# Reading a Nanobody Interface, One Swap at a Time: LSM7 from *Arabidopsis*

The target is the Sm-like protein LSM7 from *Arabidopsis thaliana*, possibly a single domain of it. The binder is a nanobody of 119 residues. Every structure here is modelled, and every verdict on binding is a computed prediction, not a measurement.

Target sequence: MSGRKETVLDLAKFVDKGVQVKLTGGRQVTGTLKGYDQLLNLVLDEAVEFVRDHDDPLKTTDQTRRLGLIVCRGTAVMLVSPTDGTEEIANPFVTAEAV

Starting nanobody sequence: QVQLVESGGGLVQAGGSLRLSCTASGRTFSIALTAWFRQAPGKEREFLATVIKESDTTYYMDSVKGRFTISRDKGKNTVYLQMDSLKPEDTAVYYCTANDRDDLSAQYWGQGTQVTVSS

The two are predicted to dock like this:
């Protein structure tokens, strides 16, 4: 059985860093990568999902929802990108708790 | 879809140990991640530790690392939290949670089990 030889991910360098994860079906989440395994399952803490447009699922909105602790299944992970050197993503709970 | 039942809580002296159990029933095939949270009176729920079902990979928050150990019994659909060197600050209701393999949110919560650590 062939392995995933053409896919090489060094997730160790992303541990404890903010990451953006693009999932199958167009879903996108950000969070802190706290762990992973050899099957590319990812544990994200303080995860936030960007809500997709209900009329066009290929289009994301500025709206977010808090997911907290999640697992992204390795079979659903399309792309993992560090958020260092990318645009900051606003934390929705900082906005909700503003005085 | 999935029911979780915690057990093993109780009253223990500071410095003591307890082992909590979380037994899953229903569509347990769909579980990808099991975790433990706690909530002390007047505080928000606090994530403690988690285990990835597929690989048994574990992650711990720093506040419990070295004192708490999460483990699984694959044959019983049960996850354990071994709690050693307990402190009065560990007094809380402890909750088991499970995340679905296909739904990103933590949808399943147990009823909780009380842990009380007396000085």

Residues are numbered sequentially along each chain, not by an antibody scheme. The nanobody sits against a patch that mixes greasy and charged residues. In CDR1, Leu33 rests on the target's Val43, Leu69 and Val71. In CDR2, Ile52 meets Asn41 and Val43, Glu54 hydrogen-bonds to Asn41, Ser55 hydrogen-bonds to Asp37, Thr57 also touches Asp37, and Tyr59 lies on Lys34. In CDR3, Leu104 nestles among Arg27, Leu67 and Ile70, while Arg101 sits close to Arg73, a residue of the same charge. The framework residue Phe47 adds a contact with Leu69.

Each step tries a swap on the working design, the best version so far. Before reading on, try to guess each result.

## Step 1: Thr57Val

Thr57, in CDR2, touches the target's Asp37. The swap trades its hydroxyl for a methyl group at nearly the same size.

Thr57Val yields a binder that, compared to the working design, is predicted to grip the target more firmly, so the swap is carried forward. Val57 still touches Asp37. Elsewhere, Thr34 gains Leu69, Phe37 gains Asp45 and Tyr59 gains Val15, while Glu54 loses its hydrogen bond to Asn41. The contacts alone do not clearly explain the gain.

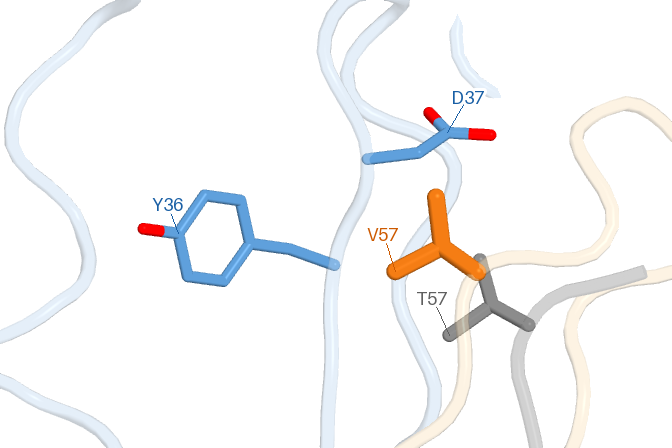
Thr57Val beside the target's Tyr36 and Asp37, with the old side chain gray, the new one orange and target residues blue. The close-ups each come from a single predicted structure, whose polar contacts are dashed; some don't hold up in repeat predictions, and the text doesn't count them.

## Step 2: Ser105Gly

Ser105, in CDR3, only grazes the target's Leu67. Glycine removes the side chain altogether.

The interaction between the target and the Ser105Gly variant is, by prediction, unaffected, and the working design stays as it is. Gly105 still grazes Leu67, though Gln107 nearby loses its contact with Leu69. The likely reason is that the serine side chain has little to lose here.

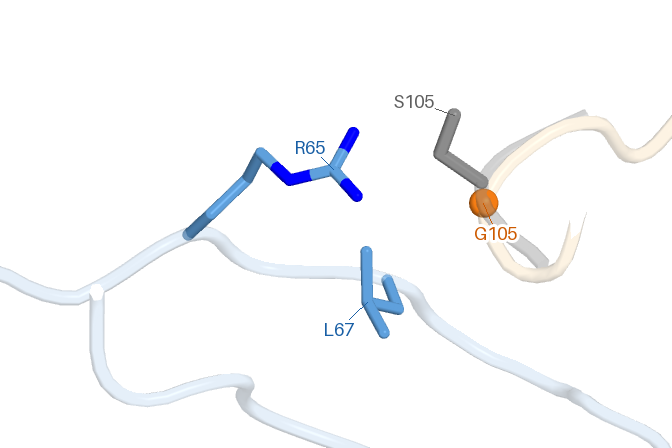
Ser105Gly near the target's Arg65 and Leu67.

## Step 3: Leu33Ala + Ile52Phe + Asn99Pro

In the working design, Leu33 (CDR1) no longer holds a steady target contact. Ile52 (CDR2) touches Tyr36, Asp37 and Val43. Asn99 (CDR3) hydrogen-bonds to the backbone of Leu69 and touches Val71.

The three swaps together are predicted to render the binder more potent at binding the target, and all three are carried forward. Phe52 now also reaches Gly35, Asn41 and Leu42. Pro99 gives up the hydrogen bond but lies against Leu69, Ile70 and Val71, and Ala33 lightly meets Val43 and Val71. The larger aromatic surface at 52 may help, but this step cannot separate the three contributions.

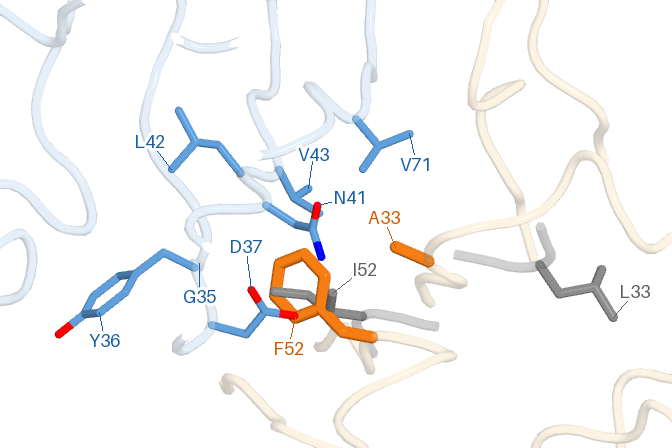
Ile52Phe and Leu33Ala, with the target's Gly35, Tyr36, Asp37, Asn41, Leu42, Val43 and Val71.

## Step 4: Val57Arg + Asp102Glu + Leu104Asp

Val57 touches Asp37. Asp102 (CDR3) forms a salt bridge with the target's Arg73, and Leu104 fills the space beside Arg27, Leu67 and Ile70.

Here is the predicted call for Val57Arg + Asp102Glu + Leu104Asp: binding is sharply down, and the working design is kept. Arg57 still meets Asp37, but Glu102 finds no steady partner, and Asp104 makes only faint contact with Arg27, Val71 and Arg73. Ser55 also lets go of Asp37. Placing a charge where a greasy leucine sat is a plausible cause, though the swaps came together.

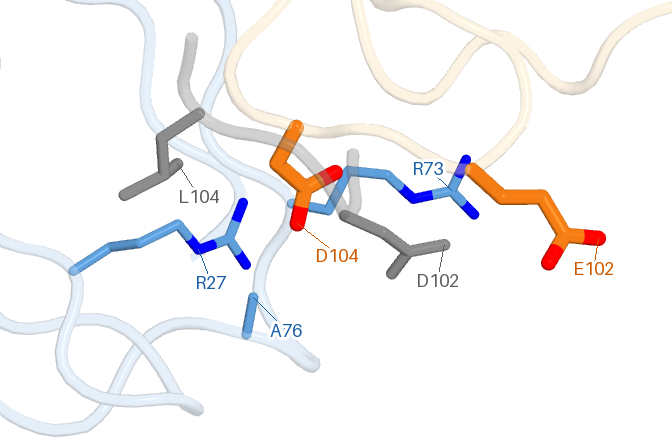
Leu104Asp and Asp102Glu near the target's Arg27, Arg73 and Ala76, with the old binder laid onto the new pose.

## Step 5: Phe52Tyr + Asp100Gly + Ser105Arg

Phe52 spans Gly35, Tyr36, Asp37, Asn41, Leu42 and Val43. Asp100 (CDR3) lightly meets Val71, and Ser105 grazes Arg65 and Leu67.

The binder bearing Phe52Tyr + Asp100Gly + Ser105Arg is expected to engage the target far less tightly than the working design does, so none of the swaps is kept. The model offers no trustworthy placement for the variant, so its new contacts cannot be read. Arg105 would bring positive charge near Arg65, one possible problem among three changes.

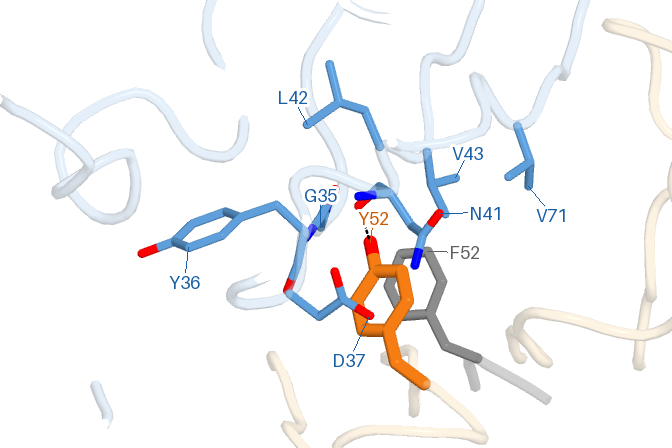
Phe52Tyr with the target's Gly35, Tyr36, Asp37, Asn41, Leu42, Val43 and Val71.

## Step 6: Phe52Ile + Val57Thr + Leu104Phe

This step returns positions 52 and 57 to their starting residues and enlarges 104. Phe52 covers the stretch from Gly35 to Val43, Val57 touches Asp37, and Leu104 meets Arg27, Leu67 and Ile70.

Phe52Ile + Val57Thr + Leu104Phe yields a binder predicted to grip the target just as firmly as the working design, which stays in place. Ile52 keeps only Tyr36, Asp37 and Val43, while Phe104 adds Leu23 and Val29. Greasy contact lost at one position may be offset at the other, but the set does not isolate either effect.

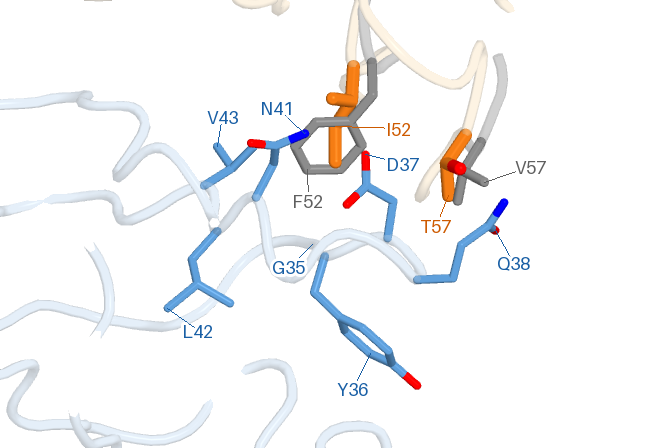
Phe52Ile and Val57Thr by the target's Gly35, Tyr36, Asp37, Gln38, Asn41, Leu42 and Val43.

## Step 7: Arg101Ala

Arg101, in CDR3, lies against the target's Arg73 despite their matching charge. Alanine removes both the charge and most of the side chain.

The interaction between the target and the Arg101Ala variant is predicted to be unaffected, and the working design does not change. Ala101 still touches Arg73, and the backbone of Phe29 gains a hydrogen bond to that same residue. Relief from like charge may balance the lost bulk.

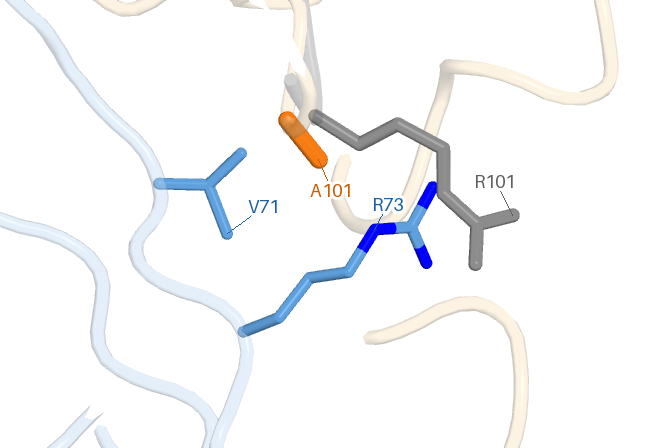
Arg101Ala beside the target's Val71 and Arg73.

## Step 8: Tyr59Leu + Asp102Asn + Leu104Phe

Tyr59 (CDR2) touches Val15 and Gly35, Asp102 holds its salt bridge with Arg73, and Leu104 sits by Arg27, Leu67 and Ile70.

The trio is predicted to render the binder less potent at binding the target, and the working design is retained. Leu59 keeps its neighbors and adds Tyr36, and Phe104 again reaches Leu23 and Val29. Asn102, however, has no steady contact. Asparagine carries no charge, so the lost salt bridge is a reasonable suspect, though not an isolated one.

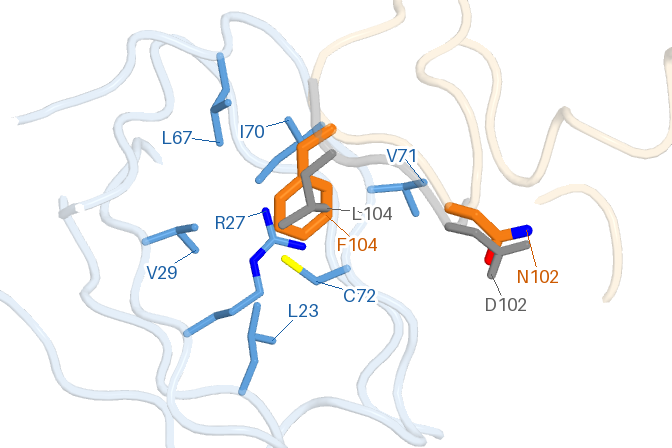
Leu104Phe and Asp102Asn near the target's Leu23, Arg27, Val29, Leu67, Ile70, Val71 and Cys72.

## Step 9: Thr50Arg + Phe52Leu + Ser105Phe

Thr50 (CDR2) lightly meets Lys34 and Val43. Phe52 keeps its broad contact from Gly35 to Val43, and Ser105 grazes Arg65 and Leu67.

Here is the modelled call for Thr50Arg + Phe52Leu + Ser105Phe: binding is far down, and the working design stands. Once more the variant has no dependable pose to interpret. Arginine at 50 would put a positive charge near Lys34, which may contribute, but the three swaps cannot be told apart.

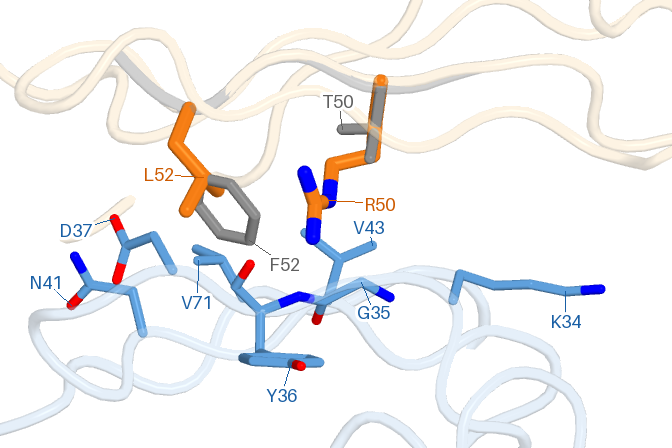
Phe52Leu and Thr50Arg laid onto the earlier pose, with the target's Lys34, Gly35, Tyr36, Asp37, Asn41, Val43 and Val71.

## Step 10: Phe52Tyr

This swap now appears alone. Phe52 touches Gly35, Tyr36, Asp37, Asn41, Leu42 and Val43, and tyrosine differs from it by a single hydroxyl.

The binder bearing Phe52Tyr is predicted to engage the target far less tightly than the working design does, so Phe52 remains. No reliable pose emerges, which leaves the new contacts unknown. The added polar group probably fits poorly where the plain ring meets Leu42 and Val43. This swap alone is enough for a large predicted loss, whatever its partners added in step 5.

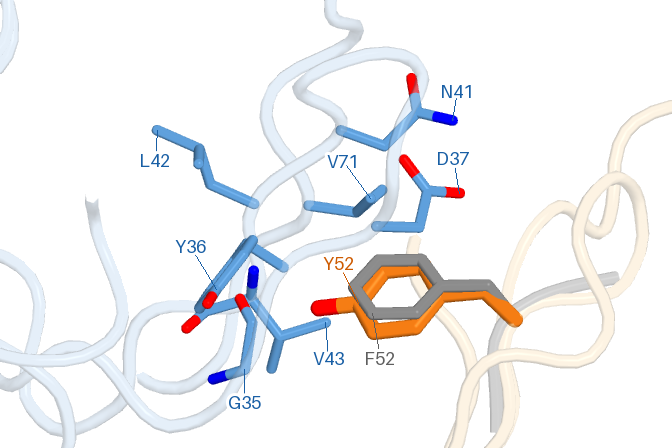
Phe52Tyr laid onto the earlier pose, with the target's Gly35, Tyr36, Asp37, Asn41, Leu42, Val43 and Val71.

## Step 11: Ser55Thr + Arg101Ala + Ser105Gly

Ser55 (CDR2) touches and hydrogen-bonds to Asp37. Arg101 lies by Arg73, and Ser105 grazes Arg65 and Leu67.

Ser55Thr + Arg101Ala + Ser105Gly yields a binder that, compared to the working design, is predicted to grip the target more firmly, and all three swaps are carried forward. Thr55 keeps its bond to Asp37 and extends to Gln38 and Leu39. Because the other two swaps each looked neutral alone, the extra methyl of threonine is the likeliest source of the gain, but it is not tested separately.

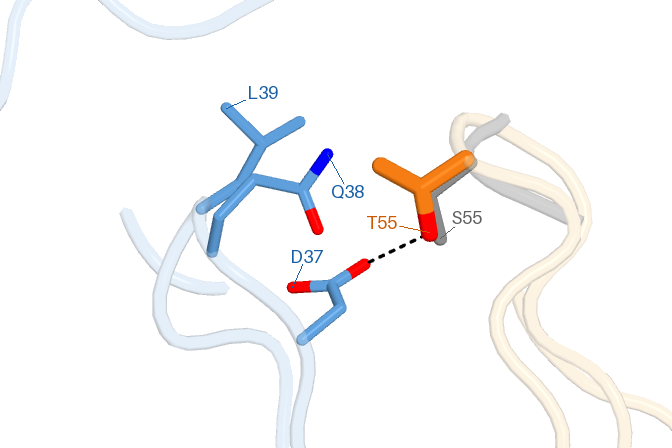
Ser55Thr with the target's Asp37, Gln38 and Leu39.

## Step 12: Tyr59Lys

Tyr59 touches Val15, Gly35 and Tyr36, and its side chain hydrogen-bonds to the backbone of Tyr36. Lysine replaces the ring with a flexible, charged chain.

The interaction between the target and the Tyr59Lys variant is predicted to be unaffected, and the working design keeps its tyrosine. Lys59 holds on to Gly35 and Tyr36 but loses Val15 and the hydrogen bond. Met61 shifts from Asp16 to Lys34. The contacts lost do not show why binding should hold steady.

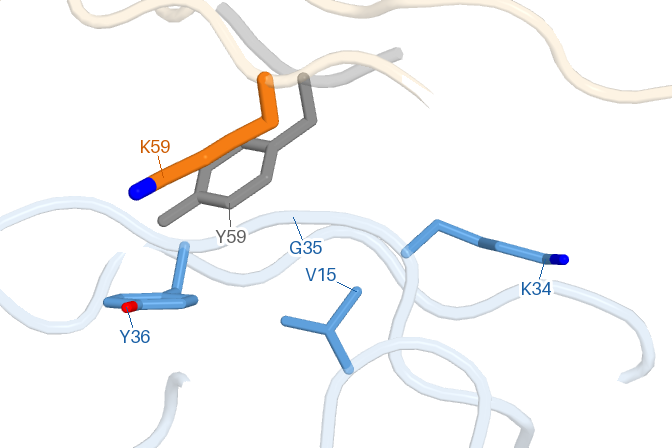
Tyr59Lys near the target's Val15, Lys34, Gly35 and Tyr36.

## Step 13: Glu54Tyr + Asp100Tyr + Gln107Arg

Glu54 (CDR2) touches Leu39 and hydrogen-bonds to Asn41. Asp100 lightly meets Val71. Gln107 (CDR3) hydrogen-bonds to the backbone of Leu67 and Leu69.

These swaps are predicted to render the binder far less potent at binding the target, and none is kept. Tyr54 barely reaches Leu39 and loses Asn41. Tyr100 gains Arg73, while Arg107 keeps only the bond to Leu67. Fewer polar links may explain part of the drop, without showing which swap matters most.

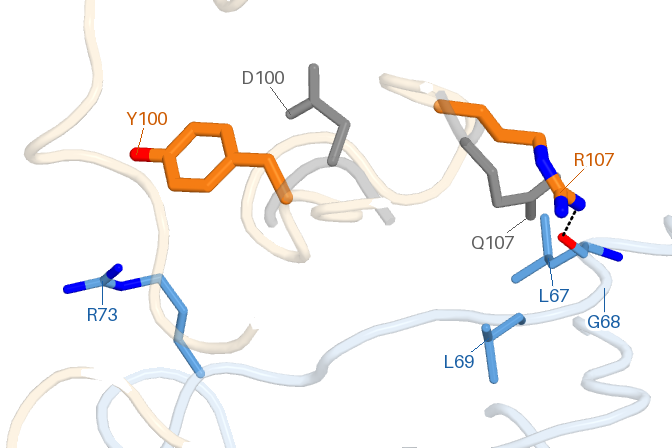
Gln107Arg and Asp100Tyr by the target's Leu67, Gly68, Leu69 and Arg73.

## Step 14: Ala32Val

Ala32, in CDR1, touches the target's Val71. Valine is slightly larger and equally greasy.

Here is the predicted call for Ala32Val: binding is flat, and the working design keeps alanine. Val32 reaches Asn41 and Arg73 as well as Val71, but Ala33 loses Val71 and Glu54 loses its hydrogen bond to Asn41. The gains and losses plausibly cancel.

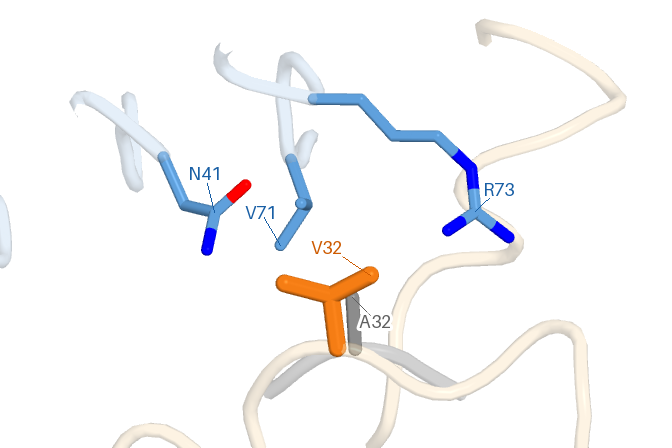
Ala32Val with the target's Asn41, Val71 and Arg73.

## Step 15: Thr55Val + Ala101Met + Leu104Trp

Thr55 hydrogen-bonds to Asp37 and touches Gln38 and Leu39. Ala101 touches Arg73. Leu104 sits by Arg27 and Ile70, and its backbone hydrogen-bonds to Arg65.

The binder bearing Thr55Val + Ala101Met + Leu104Trp is predicted to engage the target far less tightly than the working design does, so the swaps are dropped. Trp104 touches many more residues, including Leu23, Val29 and Cys72, yet Val55 keeps only Gln38, and Ala32 and Ala33 both lose Val71. Tryptophan's bulk may disturb the surrounding fit; more contact is not automatically better.

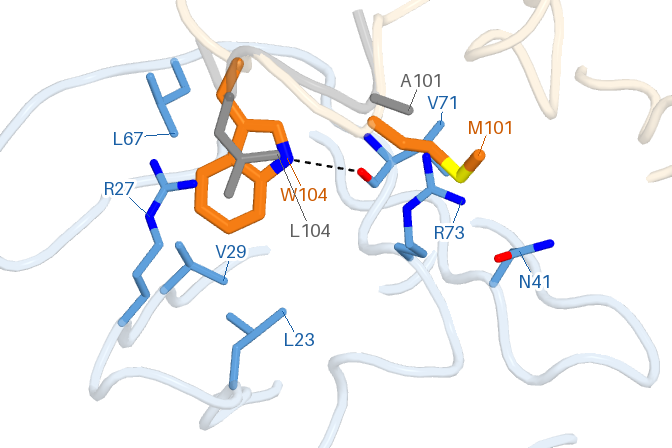
Leu104Trp and Ala101Met near the target's Leu23, Arg27, Val29, Asn41, Leu67, Val71 and Arg73.

## Step 16: Asp100Leu

Asp100 lightly meets Val71, a greasy residue, so leucine might look like a natural match.

Asp100Leu yields a binder that, compared to the working design, is predicted to grip the target less firmly, and Asp100 stays. Leu100 makes the same faint contact. Meanwhile Asp102 loses its salt bridge with Arg73, Glu54 picks one up, and Ala33 loses Val71. Removing a negative charge near Arg73 may be part of the cost.

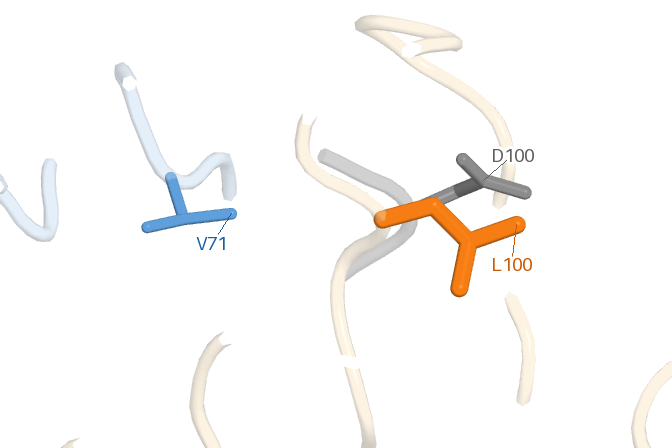
Asp100Leu beside the target's Val71.

## The final design

The best design is the one reached at step 11. It carries Leu33Ala, Ile52Phe, Ser55Thr, Thr57Val, Asn99Pro, Arg101Ala and Ser105Gly, and it is predicted to bind far better than the starting nanobody.

Final nanobody sequence: QVQLVESGGGLVQAGGSLRLSCTASGRTFSIAATAWFRQAPGKEREFLATVFKETDVTYYMDSVKGRFTISRDKGKNTVYLQMDSLKPEDTAVYYCTAPDADDLGAQYWGQGTQVTVSS

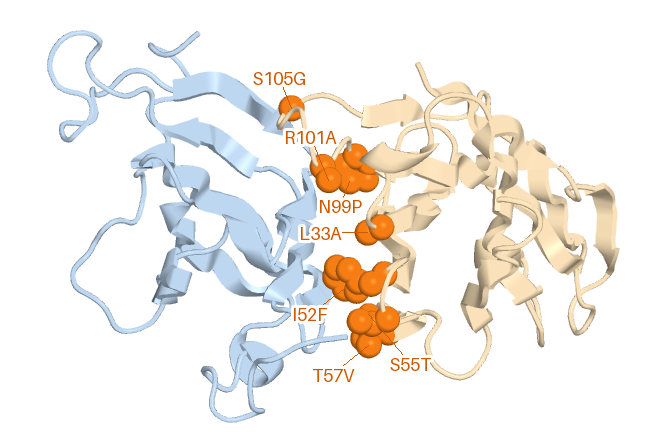
The whole final complex, target pale blue and binder pale orange, with side chains that differ from the start shown as orange spheres.

## What this target wants from a binder

The predictions favor a greasy, unadorned aromatic ring at position 52, set against the target's Gly35 to Val43. Tyrosine there is costly even alone; isoleucine is tolerated in one combination. Position 104 favors a medium-sized greasy side chain: leucine serves well, phenylalanine gives mixed results in company, and aspartate and tryptophan appear only in sets that fall sharply.

Aspartate at 102 suits the target's Arg73, and binding is predicted to fall whenever that salt bridge disappears, though other changes always accompany the loss. Aspartate at 100 is also worth keeping. At 55, threonine pairs a hydrogen bond to Asp37 with extra contact, while valine at 57 is a good small neighbor.

Some positions are forgiving. Alanine or valine works at 32, tyrosine or lysine at 59, arginine or alanine at 101, and serine or glycine at 105. The predictions advise against adding bulk or positive charge carelessly, especially near Lys34, Arg65 and Arg73, and against judging a swap by its number of contacts alone.